Engineer: This site is crowded with lysines and arginines, with an acidic side chain, a few nonpolar ones and stretches of loop backbone among them. How does an antibody satisfy those charges and still fit closely? The target is a bacterial anaerobic benzoate catabolism transcriptional regulator, possibly just one domain of it.

Target sequence: MNLHEIGHWIKANRRVKKLTQAEMAKKCGISRVTLGKLERGEFGNTSVIALYYLVKALGYEIDFKPIRNFGLPTLDEIAEAKANKT

Starting antibody Fv: VH: QVQLVQSGAEVKKPGASVKVSCKASGYTNIPGAIHWVRQAPGQGLEWMGETHWNDPEVTYNEKFKGKATMTRDTSTSTAYMELSSLRSEDTAVYYCTIGIVLEIYENYWGQGTLVTVSS VL: DIVMTQTPLSLSVTPGQPASISCRSSQSLVDDDGYNLLEWYLQKPGQSPKLLIYKASDRASGVPDRFSGSGSGTGFTLKISRVEAEDVGVYYCFQSRQYPDTFGGGTKLEIK

This is the structural model for those sequences.
């Protein structure tokens, strides 16, 4: 997933829980400014700690997948990555 | 049960600093937003800014930028607000308040800390 | 800054009678998802404020059902269907739609 896709996923999961940004931010112990940035895909000035707690509060954990084809994805891999996005 | 216990009343001279503490207890790893609110004698409530346990981001009301410094210590569940260069108009009760979402939204207030600035 | 205007500034109510407090914001309090980011607080004499209503109409835990909030956009109302002696204090509306968060000027409720 790219950063915009991650932001959209965060927003969708918050909306499923029927929480405002402020309420979700409180649930995570992060600022509503930070949550707003993350939902817009603006990760450049946000704390990794804030992202960790947000993902955890959504019921997920951070996992790492190896890059295939020495960093050059195929069209199938790009399509597969988009299909696994929720 | 969540409780917010603030440090005791302070009497300060103009130009001094004061650091108010706000200790959260009654629940381990309390996620939430810690707000600071002031109430001058006989006046209404005024929002000063907020901090968070799991985020270094601090948002200040612009009116208090440079006057207030808000920090927190997650290991002791304690939030702090330092007021610098005190003047008589800084005399007020200072509240900490926390908004928590576990199942539903819950909101708790400290007892308030009176800061008196007199010459 | 969003200015929060409360009316009346004070009211005296006979016990058992209804009371109504108005709050008007200088800008819409509706967020991108349609929620009204408006809260009501009561500060009883000598006490810290306590939350009554959030999201304009949701009662906080432990708040009696004689308290109700309504409104949307820029106009909001707190109603008490039957005022009791314990309801005495100053009522504040509060917005968290836009920084800085702001309170209304307060409405003092007294018993006749």
């Amino acid at each position: 997933m790219n950063l915009h896709e991650i932001g959209h996923w965060i927003k969708a999961n918050r909306r499923v829980k029927k929480l405002t940004q402020a309420e979700m931010a409180k649930k995570c112990g992060i600022s509503r400014v930070t949550l707003g940035k993350l939902e817009r895909g603006e990760f450049g000035n946000t704390s990794v700690i804030a992202l960790y707690y947000l993902v955890k509060a959504l019921g997920y954990e951070i996992d790492f997948k190896p890059i295939r084809n020495f960093g050059l994805p195929t069209l199938d891999e790009i399509a597969e990555a988009k299909a696994n996005k929720t | 049960q969540v409780q917010l216990v603030q440090s005791g009343a302070e009497v300060k001279k103009p130009g001094a600093s004061v650091k108010v503490s706000c200790k959260a207890s009654g629940y381990t790893n309390i996620p939430g937003a810690i707000h600071w609110v002031r109430q001058a004698p006989g006046q209404g409530l005024e929002w000063m800014g907020e901090t968070h346990w799991n985020d270094p981001e601090v948002t200040y009301n612009e009116k208090f930028k440079g006057k207030a410094t808000m920090t927190r210590d997650t290991s002791t569940s304690t939030a702090y607000m330092e007021l610098s260069s005190l003047r008589s108009e800084d005399t007020a009760v200072y509240y900490c308040t926390i908004g928590i979402v576990l199942e539903i939204y819950e909101n708790y207030w400290g007892q308030g800390t009176l800061v008196t600035v007199s010459s | 800054d969003i200015v929060m205007t409360q009316t009346p500034l004070s009211l005296s109510v006979t016990p058992g009678q209804p009371a109504s407090i108005s709050c008007r914001s200088s800008q819409s309090l509706v967020d991108d998802d349609g929620y009204n980011l408006l809260e009501w607080y009561l500060q009883k004499p000598g006490q810290s404020p306590k939350l009554l209503i959030y999201k304009a109409s949701d009662r906080a835990s432990g708040v009696p059902d004689r308290f109700s909030g309504s409104g949307s956009g820029t106009g909001f109302t707190l109603k008490i269907s039957r005022v009791e002696a314990e309801d005495v204090g100053v009522y504040y509306c509060f917005q968290s739609r836009q920084y800085p968060d702001t309170f209304g000027g307060g409405t003092k409720l007294e018993i006749k």

Analyst: All structures and binding outcomes here are computed predictions, and none is measured. Residues are numbered sequentially along each chain, without a standard antibody scheme.

Engineer: The first step pairs heavy Y105F in CDR-H3 with light Y99N in CDR-L3. True or false: the antibody now binds less well than the starting design.

Analyst: True, it is predicted to bind far less well. Originally, heavy Tyr105 rests against target Lys26, while light Tyr99 hydrogen-bonds to target Arg32 and packs against it and Val33. The edits remove a hydroxyl from one and the ring from the other. No reliable pose emerges, and their effects cannot be separated. The start remains the running best.

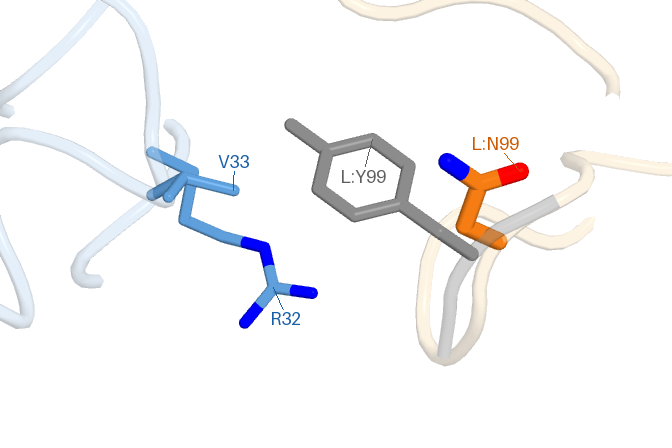
Light Y99N beside target Arg32 and Val33, with the old side chain gray, the new one orange and target residues blue. In every panel, a dashed line is a polar contact in that particular model; the text counts only contacts that most of the models share.

Engineer: Is binding enhanced by heavy D55F in CDR-H2?

Analyst: No, predicted binding is greatly diminished. Heavy Asp55 lies against target Ile30 and hydrogen-bonds to Ser31 and Thr34. Phenylalanine is bulkier and cannot make those side-chain bonds, which may be why the complex has no dependable pose. The edit is dropped.

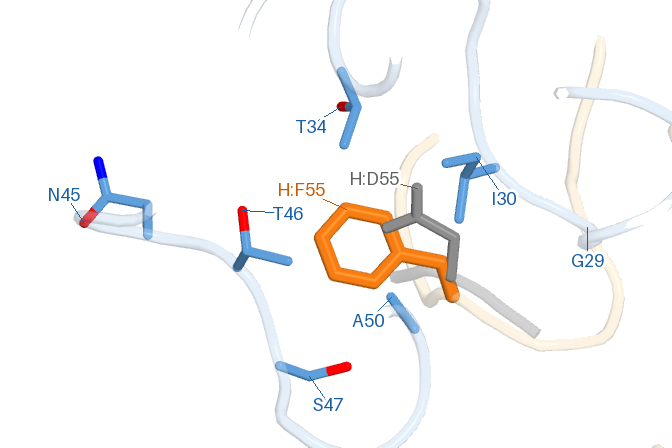
Heavy D55F with target residues including Ile30, Thr34 and Ser47.

Engineer: Is heavy T59L, also in CDR-H2, a gain or a loss?

Analyst: A predicted gain. Heavy Thr59 only grazes target Val33, whereas the longer, nonpolar leucine packs against it, a likely source of the benefit. Heavy Glu57 also gains hydrogen bonds to target Ser31 and Thr34, while heavy Asp55 loses one to Ser31 and light Tyr99 loses its bond to target Arg32. This becomes the running best.

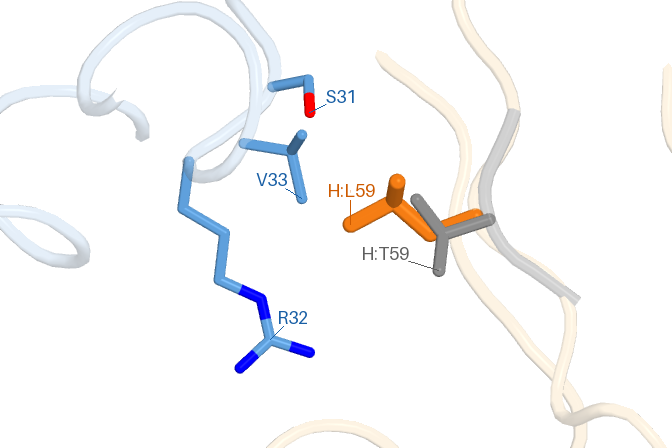
Heavy T59L near target Ser31, Arg32 and Val33.

Engineer: True or false: heavy N54F in CDR-H2, with light L37P in CDR-L1, falls short of the running best.

Analyst: True, modelled binding is weaker. Phenylalanine reaches target Ile49 but gives up the asparagine's hydrogen bond to the backbone of target Cys28. Proline loses the leucine's packing on target Thr20, and the salt bridge from heavy Glu50 to target Arg32 also disappears. Either edit could be responsible, and neither is kept.

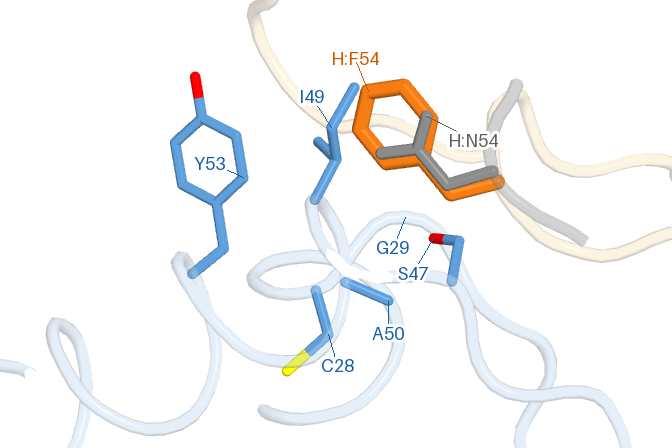
Heavy N54F near target Cys28, Gly29, Ile49 and Tyr53, with the old binder laid onto the new pose.

Engineer: Does heavy G32E in CDR-H1 enhance binding?

Analyst: No, the prediction is diminished binding. Heavy Gly32 makes a backbone-to-backbone hydrogen bond with target Lys26. Glutamate only brushes that lysine and forms no salt bridge, and heavy Leu102 loses its bond to target Lys27. The added side chain probably disturbs a close backbone approach, so glycine stays.

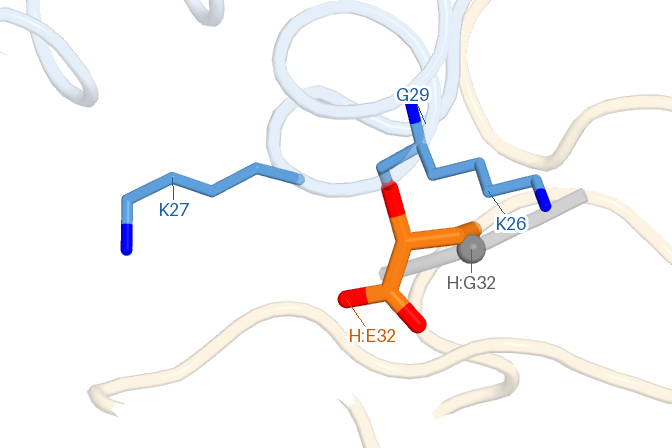
Heavy G32E beside target Lys26, Lys27 and Gly29.

Engineer: Do heavy A33V in CDR-H1 and light S96T in CDR-L3 amount to a gain or a loss?

Analyst: A gain, by the prediction. Valine keeps the alanine's packing on target Lys26 and offers more nonpolar surface. Light Ser96 has a backbone hydrogen bond to target Arg32, which threonine scarcely contacts in this pose. Heavy Trp53 gains a backbone bond to target Gly29 as heavy Gly32 loses its own to Lys26. Neither edit can be credited alone, and both enter the running best.

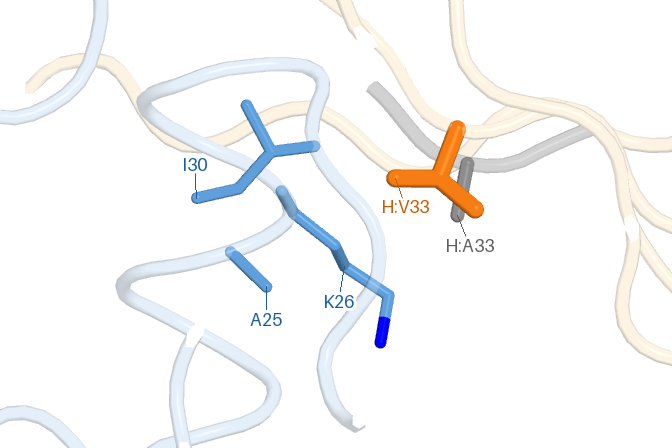
Heavy A33V with target Ala25, Lys26 and Ile30.

Engineer: True or false: with light K55Y in CDR-L2, binding no longer matches the running best.

Analyst: True, it is expected to be much weaker. Light Lys55 packs on target Thr20 and Glu23 and forms a salt bridge with the glutamate. Tyrosine touches and hydrogen-bonds to both but is uncharged, and heavy Val101 loses contact with Glu23. The new bonds apparently cannot replace the charge pair, and lysine is retained.

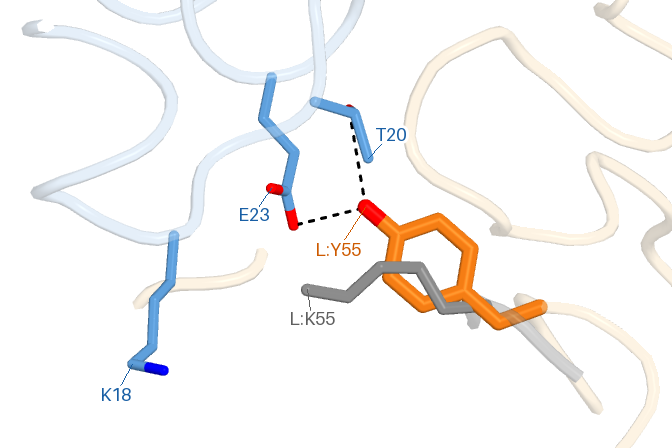
Light K55Y facing target Lys18, Thr20 and Glu23.

Engineer: Is binding enhanced by light Y99L?

Analyst: Yes, enhanced in the prediction. By now light Tyr99 only skims target Arg32, and leucine makes similarly faint contact with Arg32 and Val33. The contacts do not explain the improvement. Leucine is carried forward in the running best.

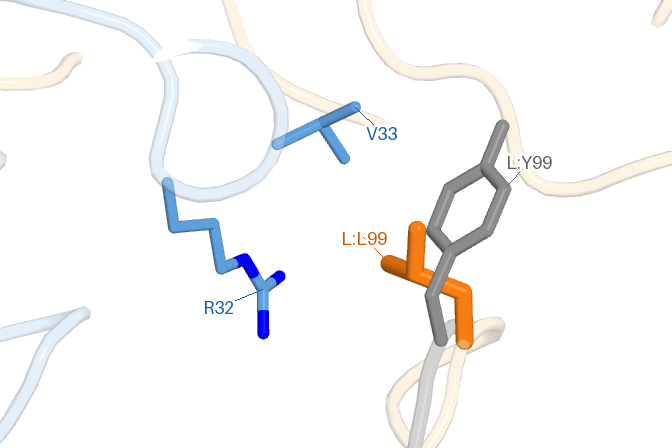
Light Y99L next to target Arg32 and Val33.

Engineer: Gain or loss for light D33H in CDR-L1?

Analyst: A computed loss. Light Asp33 forms salt bridges with target Arg14 and Arg15. Histidine packs on and hydrogen-bonds to Arg15 but keeps neither bridge. Although light Asp32 picks up a salt bridge to target Lys11, the paired arginines seem to need an acid facing them. Aspartate stays.

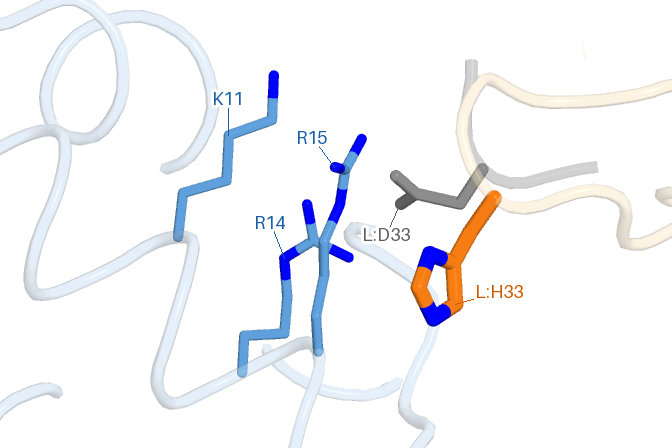
Light D33H near target Lys11, Arg14 and Arg15.

Engineer: True or false: heavy N54T binds less well than the running best.

Analyst: True, and the predicted drop is large. Like asparagine, threonine hydrogen-bonds to the backbone of target Cys28 and Gly29 and touches Tyr53. It trades packing on Gly29 for Ile49, as its branched shape might encourage, but that small change does not account for such a drop. The edit is set aside.

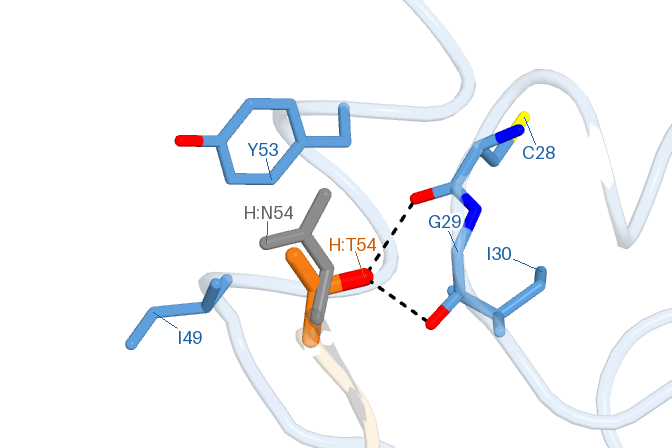
Heavy N54T with target Cys28, Gly29, Ile49 and Tyr53.

Engineer: Does combining heavy E103G in CDR-H3 with light D101E in CDR-L3 enhance binding?

Analyst: No, modelled binding falls sharply. Heavy position 103 has no consistent target contact before or after, and light Glu101 keeps the aspartate's salt bridge to target Arg32. However, heavy Leu102 loses its backbone bond to target Lys27. Glycine may loosen that loop, or the longer acid may fit poorly. The cause is unresolved, and both edits are dropped.

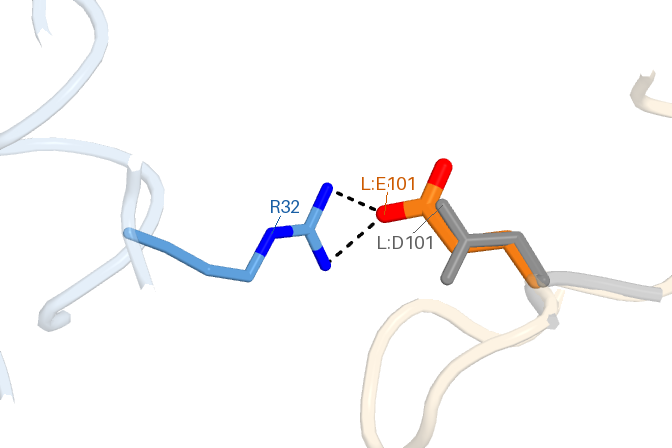
Light D101E beside target Arg32.

Engineer: Are heavy G99E and heavy L102N, both in CDR-H3, a gain or a loss?

Analyst: Seemingly neither, as predicted binding is about the same. Glutamate forms a salt bridge with target Lys26, which glycine hardly reaches. Asparagine loses the leucine's backbone bond to target Lys27, and heavy Val101 stops packing there too. These effects may cancel, and the running best is unchanged.

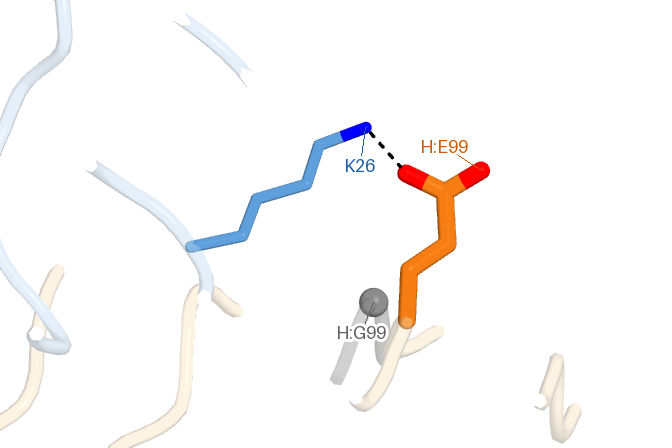
Heavy G99E beside target Lys26.

Engineer: True or false: heavy G99A with light K55L leaves binding below the running best.

Analyst: True, computed binding is weaker. Alanine adds packing on target Lys26, but leucine loses the lysine's salt bridge to target Glu23 and has little contact with it or Thr20. The missing charge is a plausible cause, given the tyrosine result, though this step does not isolate it. Neither edit is kept.

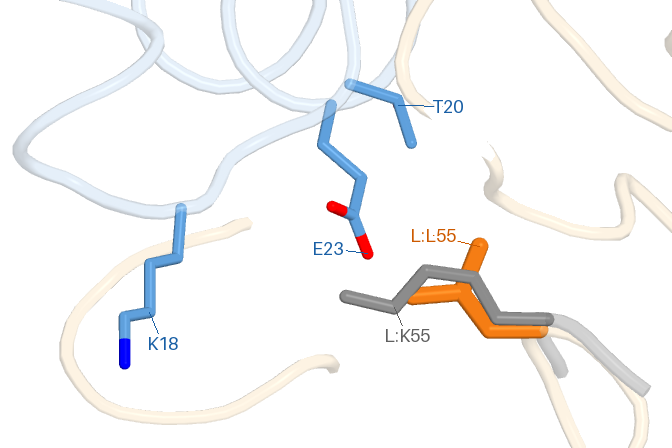
Light K55L near target Lys18, Thr20 and Glu23.

Engineer: Is binding enhanced by heavy E50K in CDR-H2?

Analyst: No, it is predicted to be severely diminished. Heavy Glu50 forms a salt bridge with target Arg32, and lysine would put a positive charge in its place. Repulsion probably explains why no convincing pose is found. Glutamate stays.

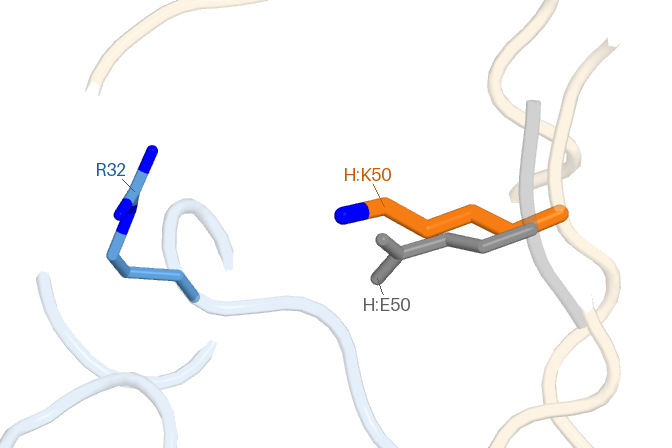
Heavy E50K with target Arg32.

Engineer: Is light K55S a gain or a loss?

Analyst: A predicted loss. Serine hydrogen-bonds to target Glu23 but lacks the lysine's salt bridge and its packing on Glu23 and Thr20. Tyrosine, leucine and serine differ in size and polarity, yet all are neutral, which suggests that positive charge matters here. The running best keeps lysine.

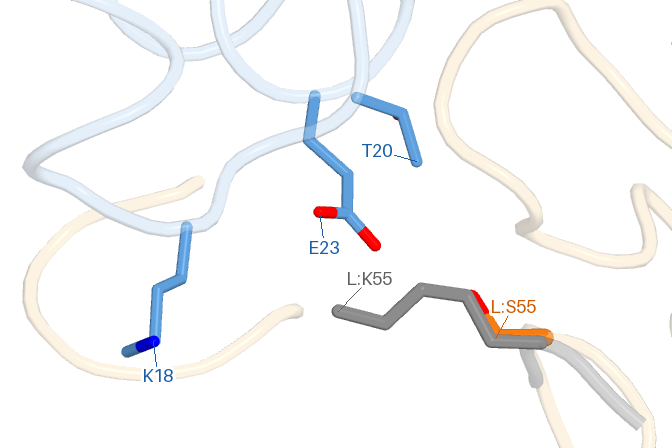
Light K55S facing target Lys18, Thr20 and Glu23.

Engineer: True or false: with heavy L59Q, the antibody no longer binds as well as the running best.

Analyst: True, expected binding is far weaker. Glutamine still packs on target Val33, as leucine does, but heavy Glu57 loses its hydrogen bond to target Ser31 and its contact with Val33. With threonine also behind leucine, this spot appears to prefer a nonpolar partner. The edit is not kept.

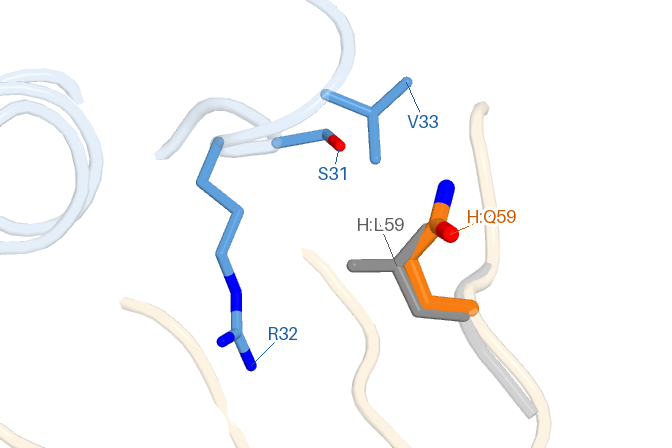
Heavy L59Q near target Ser31, Arg32 and Val33.

Engineer: Which design is best overall?

Analyst: The one carrying heavy A33V and T59L with light S96T and Y99L. It is predicted to bind far better than the start, with a confidently modelled interface in which light Thr96 does make the backbone bond to target Arg32.

Final sequence: VH: QVQLVQSGAEVKKPGASVKVSCKASGYTNIPGVIHWVRQAPGQGLEWMGETHWNDPEVLYNEKFKGKATMTRDTSTSTAYMELSSLRSEDTAVYYCTIGIVLEIYENYWGQGTLVTVSS VL: DIVMTQTPLSLSVTPGQPASISCRSSQSLVDDDGYNLLEWYLQKPGQSPKLLIYKASDRASGVPDRFSGSGSGTGFTLKISRVEAEDVGVYYCFQTRQLPDTFGGGTKLEIK

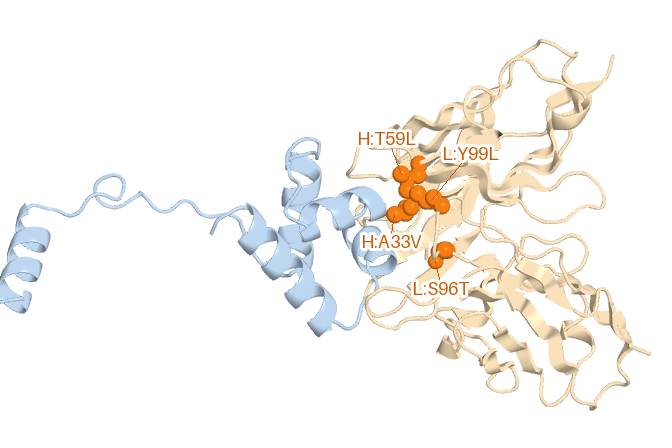
The whole final complex, with the target pale blue, the binder pale orange and side chains that differ from the start as orange spheres.

Engineer: What does this target want from a binder?

Analyst: The predictions favor matched charges: an acid at light 33 for target Arg14 and Arg15, acids at heavy 50 and light 101 around target Arg32, and lysine at light 55 for target Glu23. Along target Cys28 to Thr34, they favor heavy Asn54, Asp55 and Glu57 as hydrogen-bonding partners, with nonpolar leucine at heavy 59 against target Val33. Near target Lys26 and Lys27, the best design keeps glycine at heavy 32, packing from heavy Val33, Val101 and Tyr105, and a backbone bond from heavy Leu102. Leucine at light 99 is favored for unclear reasons, and heavy Val33 and light Thr96 only as a pair.

The predictions argue against neutralizing light 33 or 55, reversing the charge at heavy 50, or putting glutamate at heavy 32, a bulky ring at heavy 55 or a polar side chain at heavy 59. Even threonine at heavy 54, which preserves the hydrogen bonds, is disfavored.